Sequence variants of a minibinder against a glutaredoxin domain-containing protein

The starting design is a 77-residue minibinder that lays two helices against a largely helical face of its target, a glutaredoxin domain-containing protein. All structures and binding effects described here are computed, so experiments might show something different.

Target sequence: MNAVIYSNGSQECERMASLLKSLGGEFHEYKLDQHFTKQQFQMEFGGDAHYPQCAIGNKHIGDLKETLKYLSDRGMLL

Starting design: SIPELLEAAMARLIDKVILHIARRYRLVMAYNRTVAAGGGPNSPEAKKLRRMQRANKKILMRYVRRYFRAVAASAAQ

The two are predicted to dock like this:
Amino acid sequence: MNAVIYSNGSQECERMASLLKSLGGEFHEYKLDQHFTKQQFQMEFGGDAHYPQCAIGNKHIGDLKETLKYLSDRGMLL
Amino acid sequence: SIPELLEAAMARLIDKVILHIARRYRLVMAYNRTVAAGGGPNSPEAKKLRRMQRANKKILMRYVRRYFRAVAASAAQ
């Protein structure tokens, strides 16, 4: 699994990173104000988007709730 | 408030889900090492590790189900 996380360092972002690490895949973490700006994030994901955001294989998946749903639907949580 | 209680419950359930996914990974690695060490899949050690994997899966299933029930309840608020 080739995943990317867009993070602002919140507890939810840490949970996302821990989730992906526990699944044994590779992921890269991009950090707000180190790798991207808030404006770039909003242009990419929308003005009402919140952290974190996950993409897998260049497919935008969404926040932590949406990522758990995606993984569950594909049988990757169990 | 009820919304705050649901968010707290979802956070706790996510932490449990992550914990048991990580435990699954460790148990699979331990099983693979035991089989590779020449005990085979029917050794007492391999059988014990399979029992632990099944027990962990039941717990993980329960937390995943509870999490999505909490998500549904939160959406109904």

On the binder's first helix, Ile14 rests against target Arg15, Leu64 and Leu68, and Asp15 forms a salt bridge with that same arginine. Binder Ile18 meets target Arg15, Ser18 and Leu19, binder Ile21 covers target Ser22 and Leu23, and binder Arg24 hydrogen bonds to the backbone of Leu77 and Leu78 in the target's terminal loop. From the second helix, Leu60, Met61 and Val64 pack against those terminal leucines, Tyr67 touches target Leu68, and Phe68 spans target Leu68, Lys69 and Ser72. All mutations are in the binder, and each variant is compared with the parent sequence, meaning the best design up to that point.

The F68D variant scores far below the parent sequence. The phenyl ring lies across target Leu68, Lys69 and Ser72, whereas aspartate only grazes Ser72. Loss of this nonpolar cover probably explains the drop, despite a new contact between binder Ile21 and target Leu77.

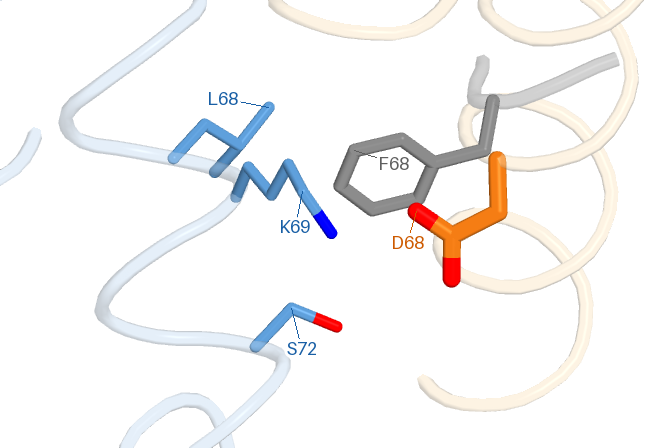
F68D beside target Leu68, Lys69 and Ser72, with the old side chain in gray, the new one in orange and target residues in blue. Dashes in these pictures mark polar contacts in a single prediction; only those that persist from model to model count as bonds in the text.

With I14L and F68L together, computed binding goes down sharply. Both original side chains touch target Leu68, one from each binder helix, and the variant cannot be placed reliably on the target. Hydrophobicity alone appears insufficient here, although the effects of the two mutations cannot be separated.

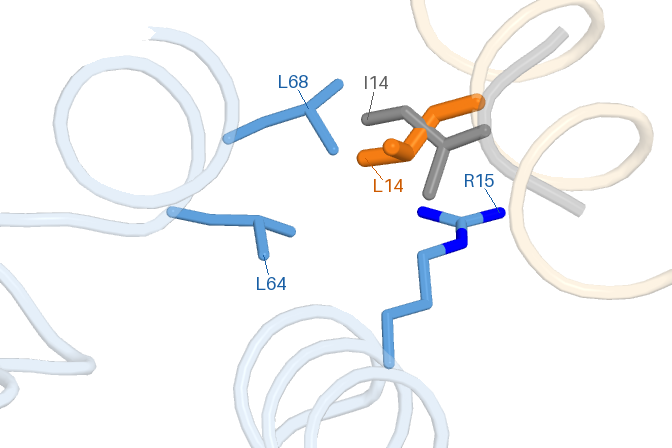
I14L with target Arg15, Leu64 and Leu68.

F68N is computed to be strongly unfavorable. Like aspartate, asparagine gives up target Leu68 and Lys69 and hardly reaches Ser72, while binder Ile21 again picks up target Leu77. Because asparagine is neutral, the missing ring is a likelier cause of both results than negative charge.

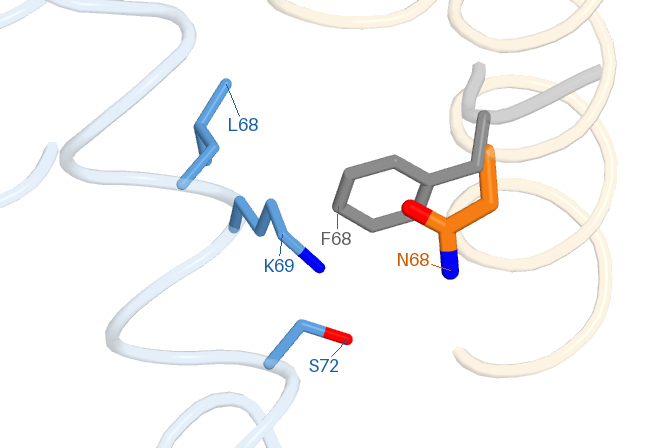
F68N with target Leu68, Lys69 and Ser72.

D15Y is expected to reduce affinity greatly. The salt bridge to target Arg15 disappears, and tyrosine finds no stable partner. Binder Ile14 also loses target Leu64 and binder Phe68 loses target Ser72, although the second helix gains packing on the terminal leucines. The charge pair may help to seat the first helix.

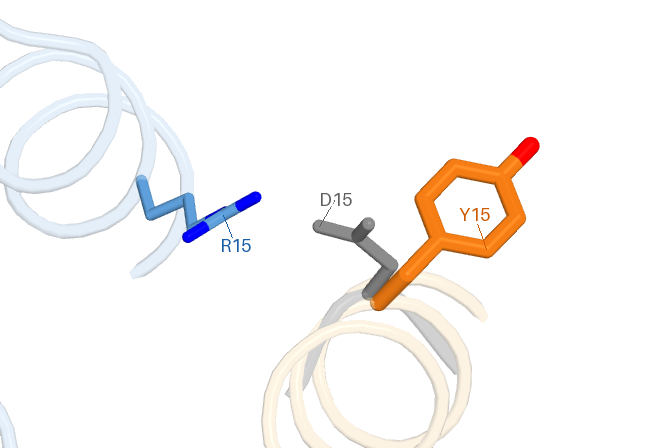
D15Y with target Arg15.

M10W leaves computed binding essentially unchanged. Methionine and tryptophan both merely brush target Lys65, suggesting that this first-helix position is peripheral. Contacts added between the target's terminal loop and binder Arg24, Val64 and Phe68 bring no evident benefit, and the mutation is not kept.

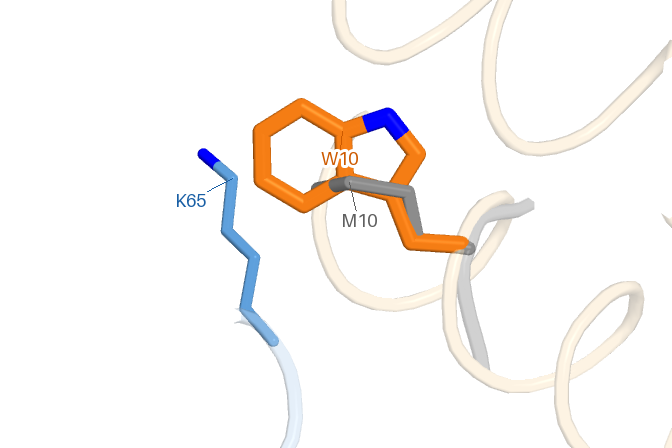
M10W with target Lys65.

The combination of I18E and R24L scores far below the parent sequence, and no dependable bound arrangement is predicted. Glutamate puts a charge where isoleucine fits against target Arg15, Ser18 and Leu19, and a leucine side chain cannot reproduce arginine's hydrogen bonds to the terminal loop. Either change could contribute.

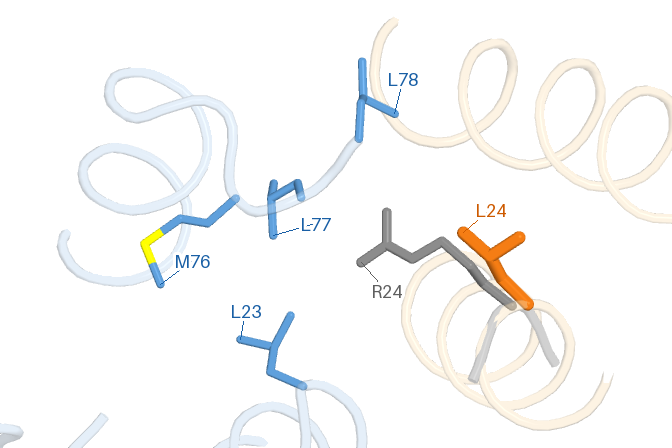
R24L, overlaid on the parent's pose, with target Leu23, Met76, Leu77 and Leu78.

I21T scores about level with the parent sequence and is not retained. The smaller threonine keeps contact with target Ser22 but not Leu23, and binder Arg24 gains a hydrogen bond to the backbone of target Met76. Position 21 apparently does not need a large hydrophobic residue.

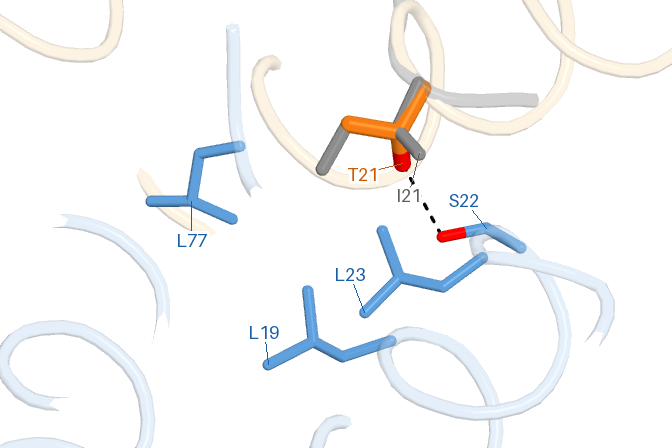
I21T with target Leu19, Ser22, Leu23 and Leu77.

For R24Y, computed binding goes down. Tyrosine leans on target Leu78 but lacks arginine's hydrogen bonds to the Leu77 and Leu78 backbone. Elsewhere, binder Lys57 gains target Leu78 and binder Phe68 loses target Ser72. A rigid ring may suit the end of the target chain less well than a flexible hydrogen bond donor.

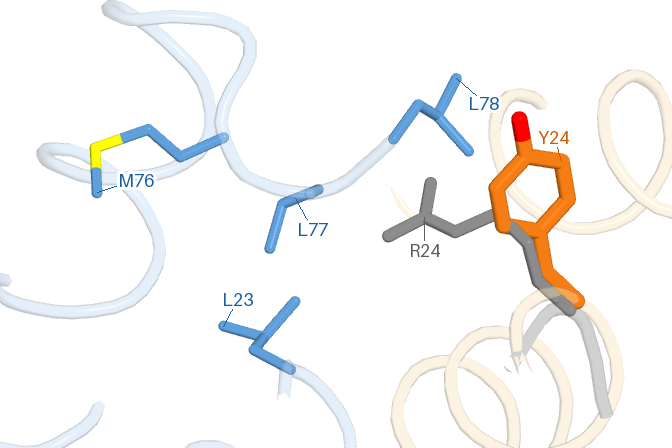
R24Y with target Leu23, Met76, Leu77 and Leu78.

Pairing I14D with A22Q is computed to be highly unfavorable, and the binder's placement becomes uncertain. In the parent, binder Ala22 only skims target Ser22, whereas Ile14 sits against target Arg15, Leu64 and Leu68. A carboxylate beside those leucines is the more plausible cause, but it is not tested alone.

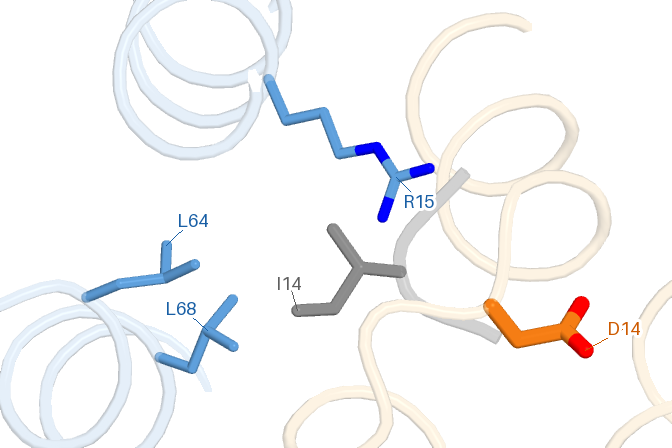
I14D with target Arg15, Leu64 and Leu68.

L60E with Y67F is expected to reduce affinity substantially. Binder Leu60 packs against target Leu78, while glutamate makes only marginal contact with the terminal leucines. Phenylalanine at 67 keeps target Leu68 and adds Lys65. The contacts point toward the lost hydrophobic packing at 60, without isolating it.

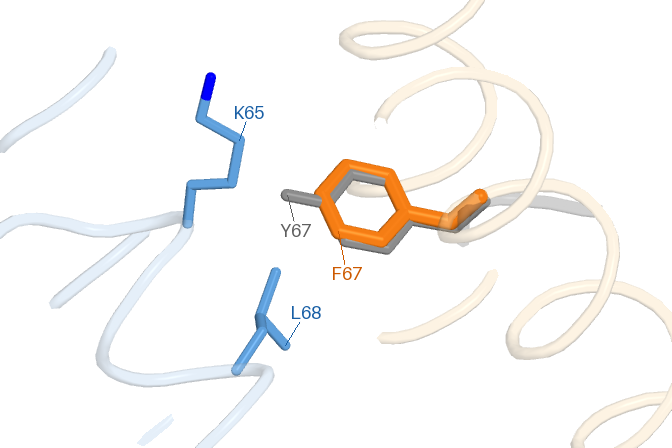
Y67F with target Lys65 and Leu68.

A variant carrying A11G and I21T is computed to be neutral. Glycine, like alanine, scarcely reaches target Arg15, and threonine this time preserves isoleucine's contacts with both target Ser22 and Leu23. The interface changes little, and the parent sequence stays the same.

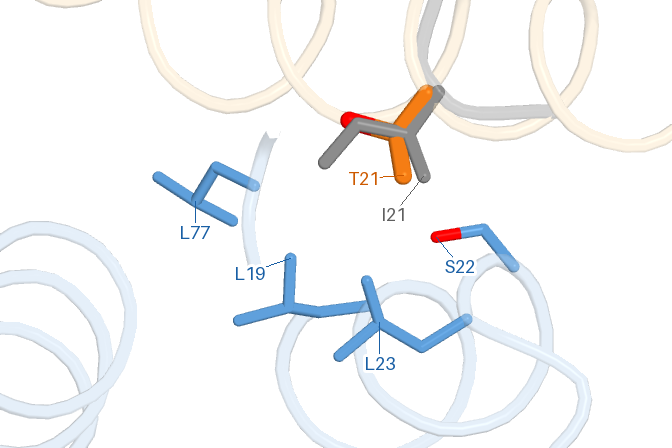
I21T with target Leu19, Ser22, Leu23 and Leu77.

A11Q makes no appreciable difference to computed binding and is not kept. The longer glutamine lies against target Arg15, which alanine hardly touches, but extra contact at this edge of the site seems to be worth little.

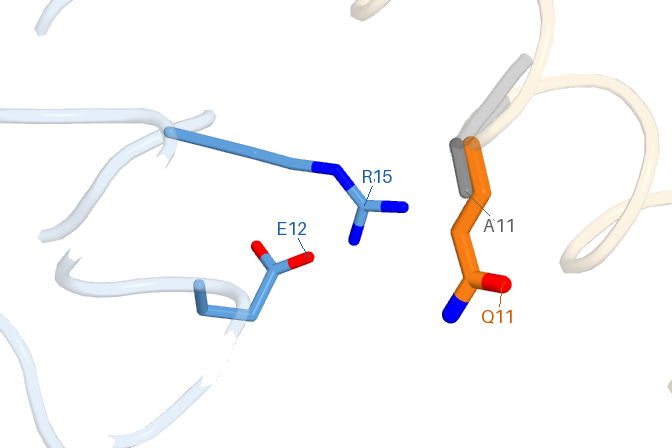
A11Q with target Glu12 and Arg15.

I21S scores above the parent sequence. Isoleucine's packing against target Ser22 and Leu23 gives way to a hydrogen bond with Ser22. Binder Lys57 gains contact with target Leu78, while binder Arg24 loses its bond to the backbone of target Leu77. Pairing with the polar target serine probably supplies the gain, since threonine also has a hydroxyl but shows neither this bond nor a benefit. I21S is carried forward.

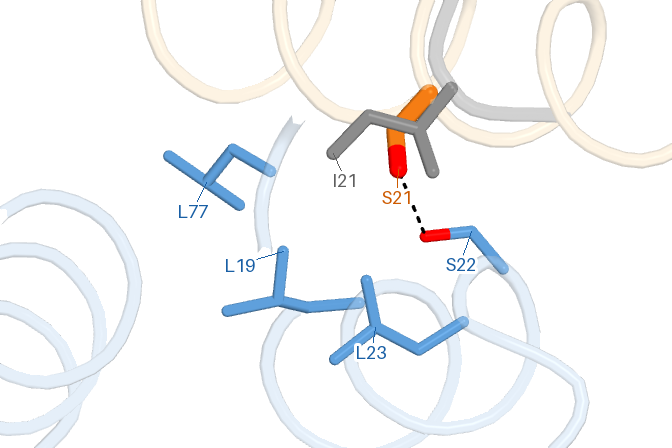
I21S with target Leu19, Ser22, Leu23 and Leu77.

When A11G and I14M are added, computed binding goes up. Methionine keeps isoleucine's contacts with target Arg15, Leu64 and Leu68, and position 11 remains at the fringe. Binder Val17 now meets target Leu68 and binder Arg24 and Leu60 pack against target Leu77, although binder Phe68 loses target Ser72. The flexible, unbranched methionine may let the helices settle differently, but a contribution from glycine cannot be excluded. Both mutations join I21S in the parent sequence.

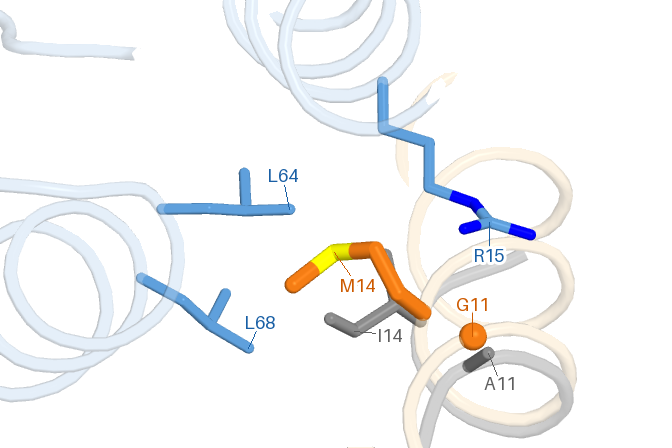
I14M and A11G with target Arg15, Leu64 and Leu68.

R24F together with L60Q is computed to be unfavorable. Phenylalanine still touches target Leu78 but loses arginine's backbone hydrogen bond there and its packing on Leu77. Glutamine at 60 largely withdraws from target Leu77, and binder Tyr25 loses target Leu23. Reduced cover of these leucines may outweigh a new hydrogen bond from binder Lys57 to the target Leu78 backbone.

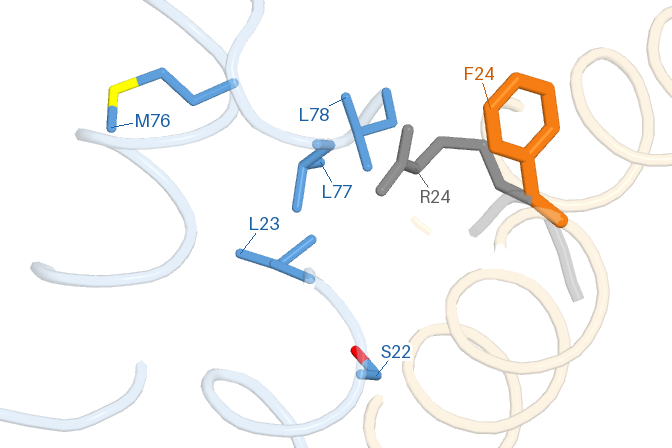
R24F with target Ser22, Leu23, Met76, Leu77 and Leu78.

R12D scores on a par with the parent sequence and is not adopted. Aspartate might be expected to attract target Arg15, but neither it nor the original arginine makes more than glancing contact from this first-helix position.

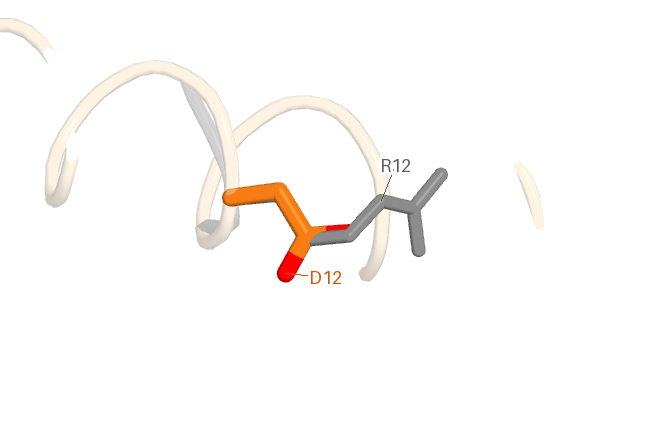
R12D, with no target residue near enough to be drawn.

With R24L and L60I, computed binding holds roughly steady, and the parent sequence is retained. Leucine at 24 keeps packing on target Leu78 without arginine's hydrogen bond or Leu77 contact, isoleucine at 60 eases away from target Leu77, and binder Val17 loses target Leu68. The contacts do not explain why these losses are tolerated. The result does suggest that the hydrogen bond is dispensable in some settings, and that I18E is the more damaging half of its earlier pairing with R24L, although the backgrounds differ.

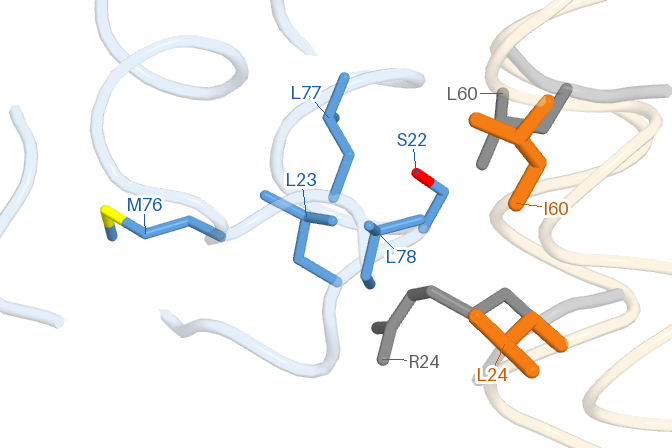
R24L and L60I with target Ser22, Leu23, Met76, Leu77 and Leu78.

G11D combined with R24V is expected to reduce affinity. Unlike glycine, aspartate packs against target Arg15 and forms a salt bridge with it, but it also lies near the like charge of target Glu12, and binder Met14 loses its contact with the arginine. Valine at 24 retains only the packing on target Leu78. Charge repulsion, reduced contact with the terminal loop, or both may outweigh the new salt bridge.

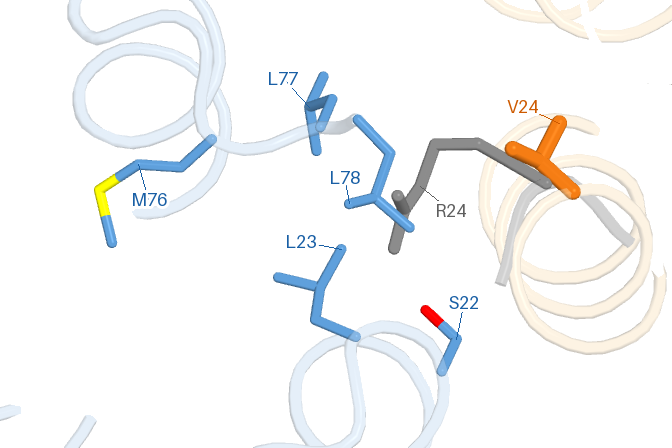
R24V with target Ser22, Leu23, Met76, Leu77 and Leu78.

The best design of the series carries A11G, I14M and I21S. It scores far above the starting design, and its interface is predicted with confidence.

Final design: SIPELLEAAMGRLMDKVILHSARRYRLVMAYNRTVAAGGGPNSPEAKKLRRMQRANKKILMRYVRRYFRAVAASAAQ

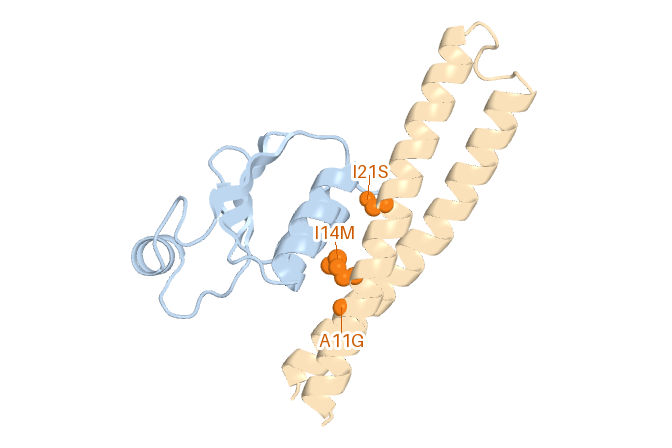
The final complex, with the target in pale blue, the binder in pale orange and side chains that differ from the start as orange spheres.

Against this target, the predictions favor a nonpolar core flanked by well-placed polar partners. The core has methionine at binder position 14 against target Arg15, Leu64 and Leu68, isoleucine at 18 against target Leu19 and its neighbors, and phenylalanine at 68 over target Leu68 and Lys69, supported by binder Val17, Tyr67 and Val71. Of these, only position 68 is tested by single mutations. The favored polar partners are aspartate at binder position 15, pairing with target Arg15, and serine at 21, hydrogen bonding to target Ser22. At the target's terminal leucines, binder Arg24 and Leu60 serve well, and leucine at 24 with isoleucine at 60 scores similarly.

The predictions argue against small polar residues at binder position 68, loss of the salt bridge at 15 and aromatic rings at 24. On the less certain evidence of paired mutations, they also disfavor acidic residues at 14 or 18, glutamate or glutamine at 60, leucine at both 14 and 68, and aspartate at 11 with valine at 24. Binder positions 10 to 12 otherwise tolerate the changes tried, but added bulk or reversed charge there brings no predicted gain in affinity.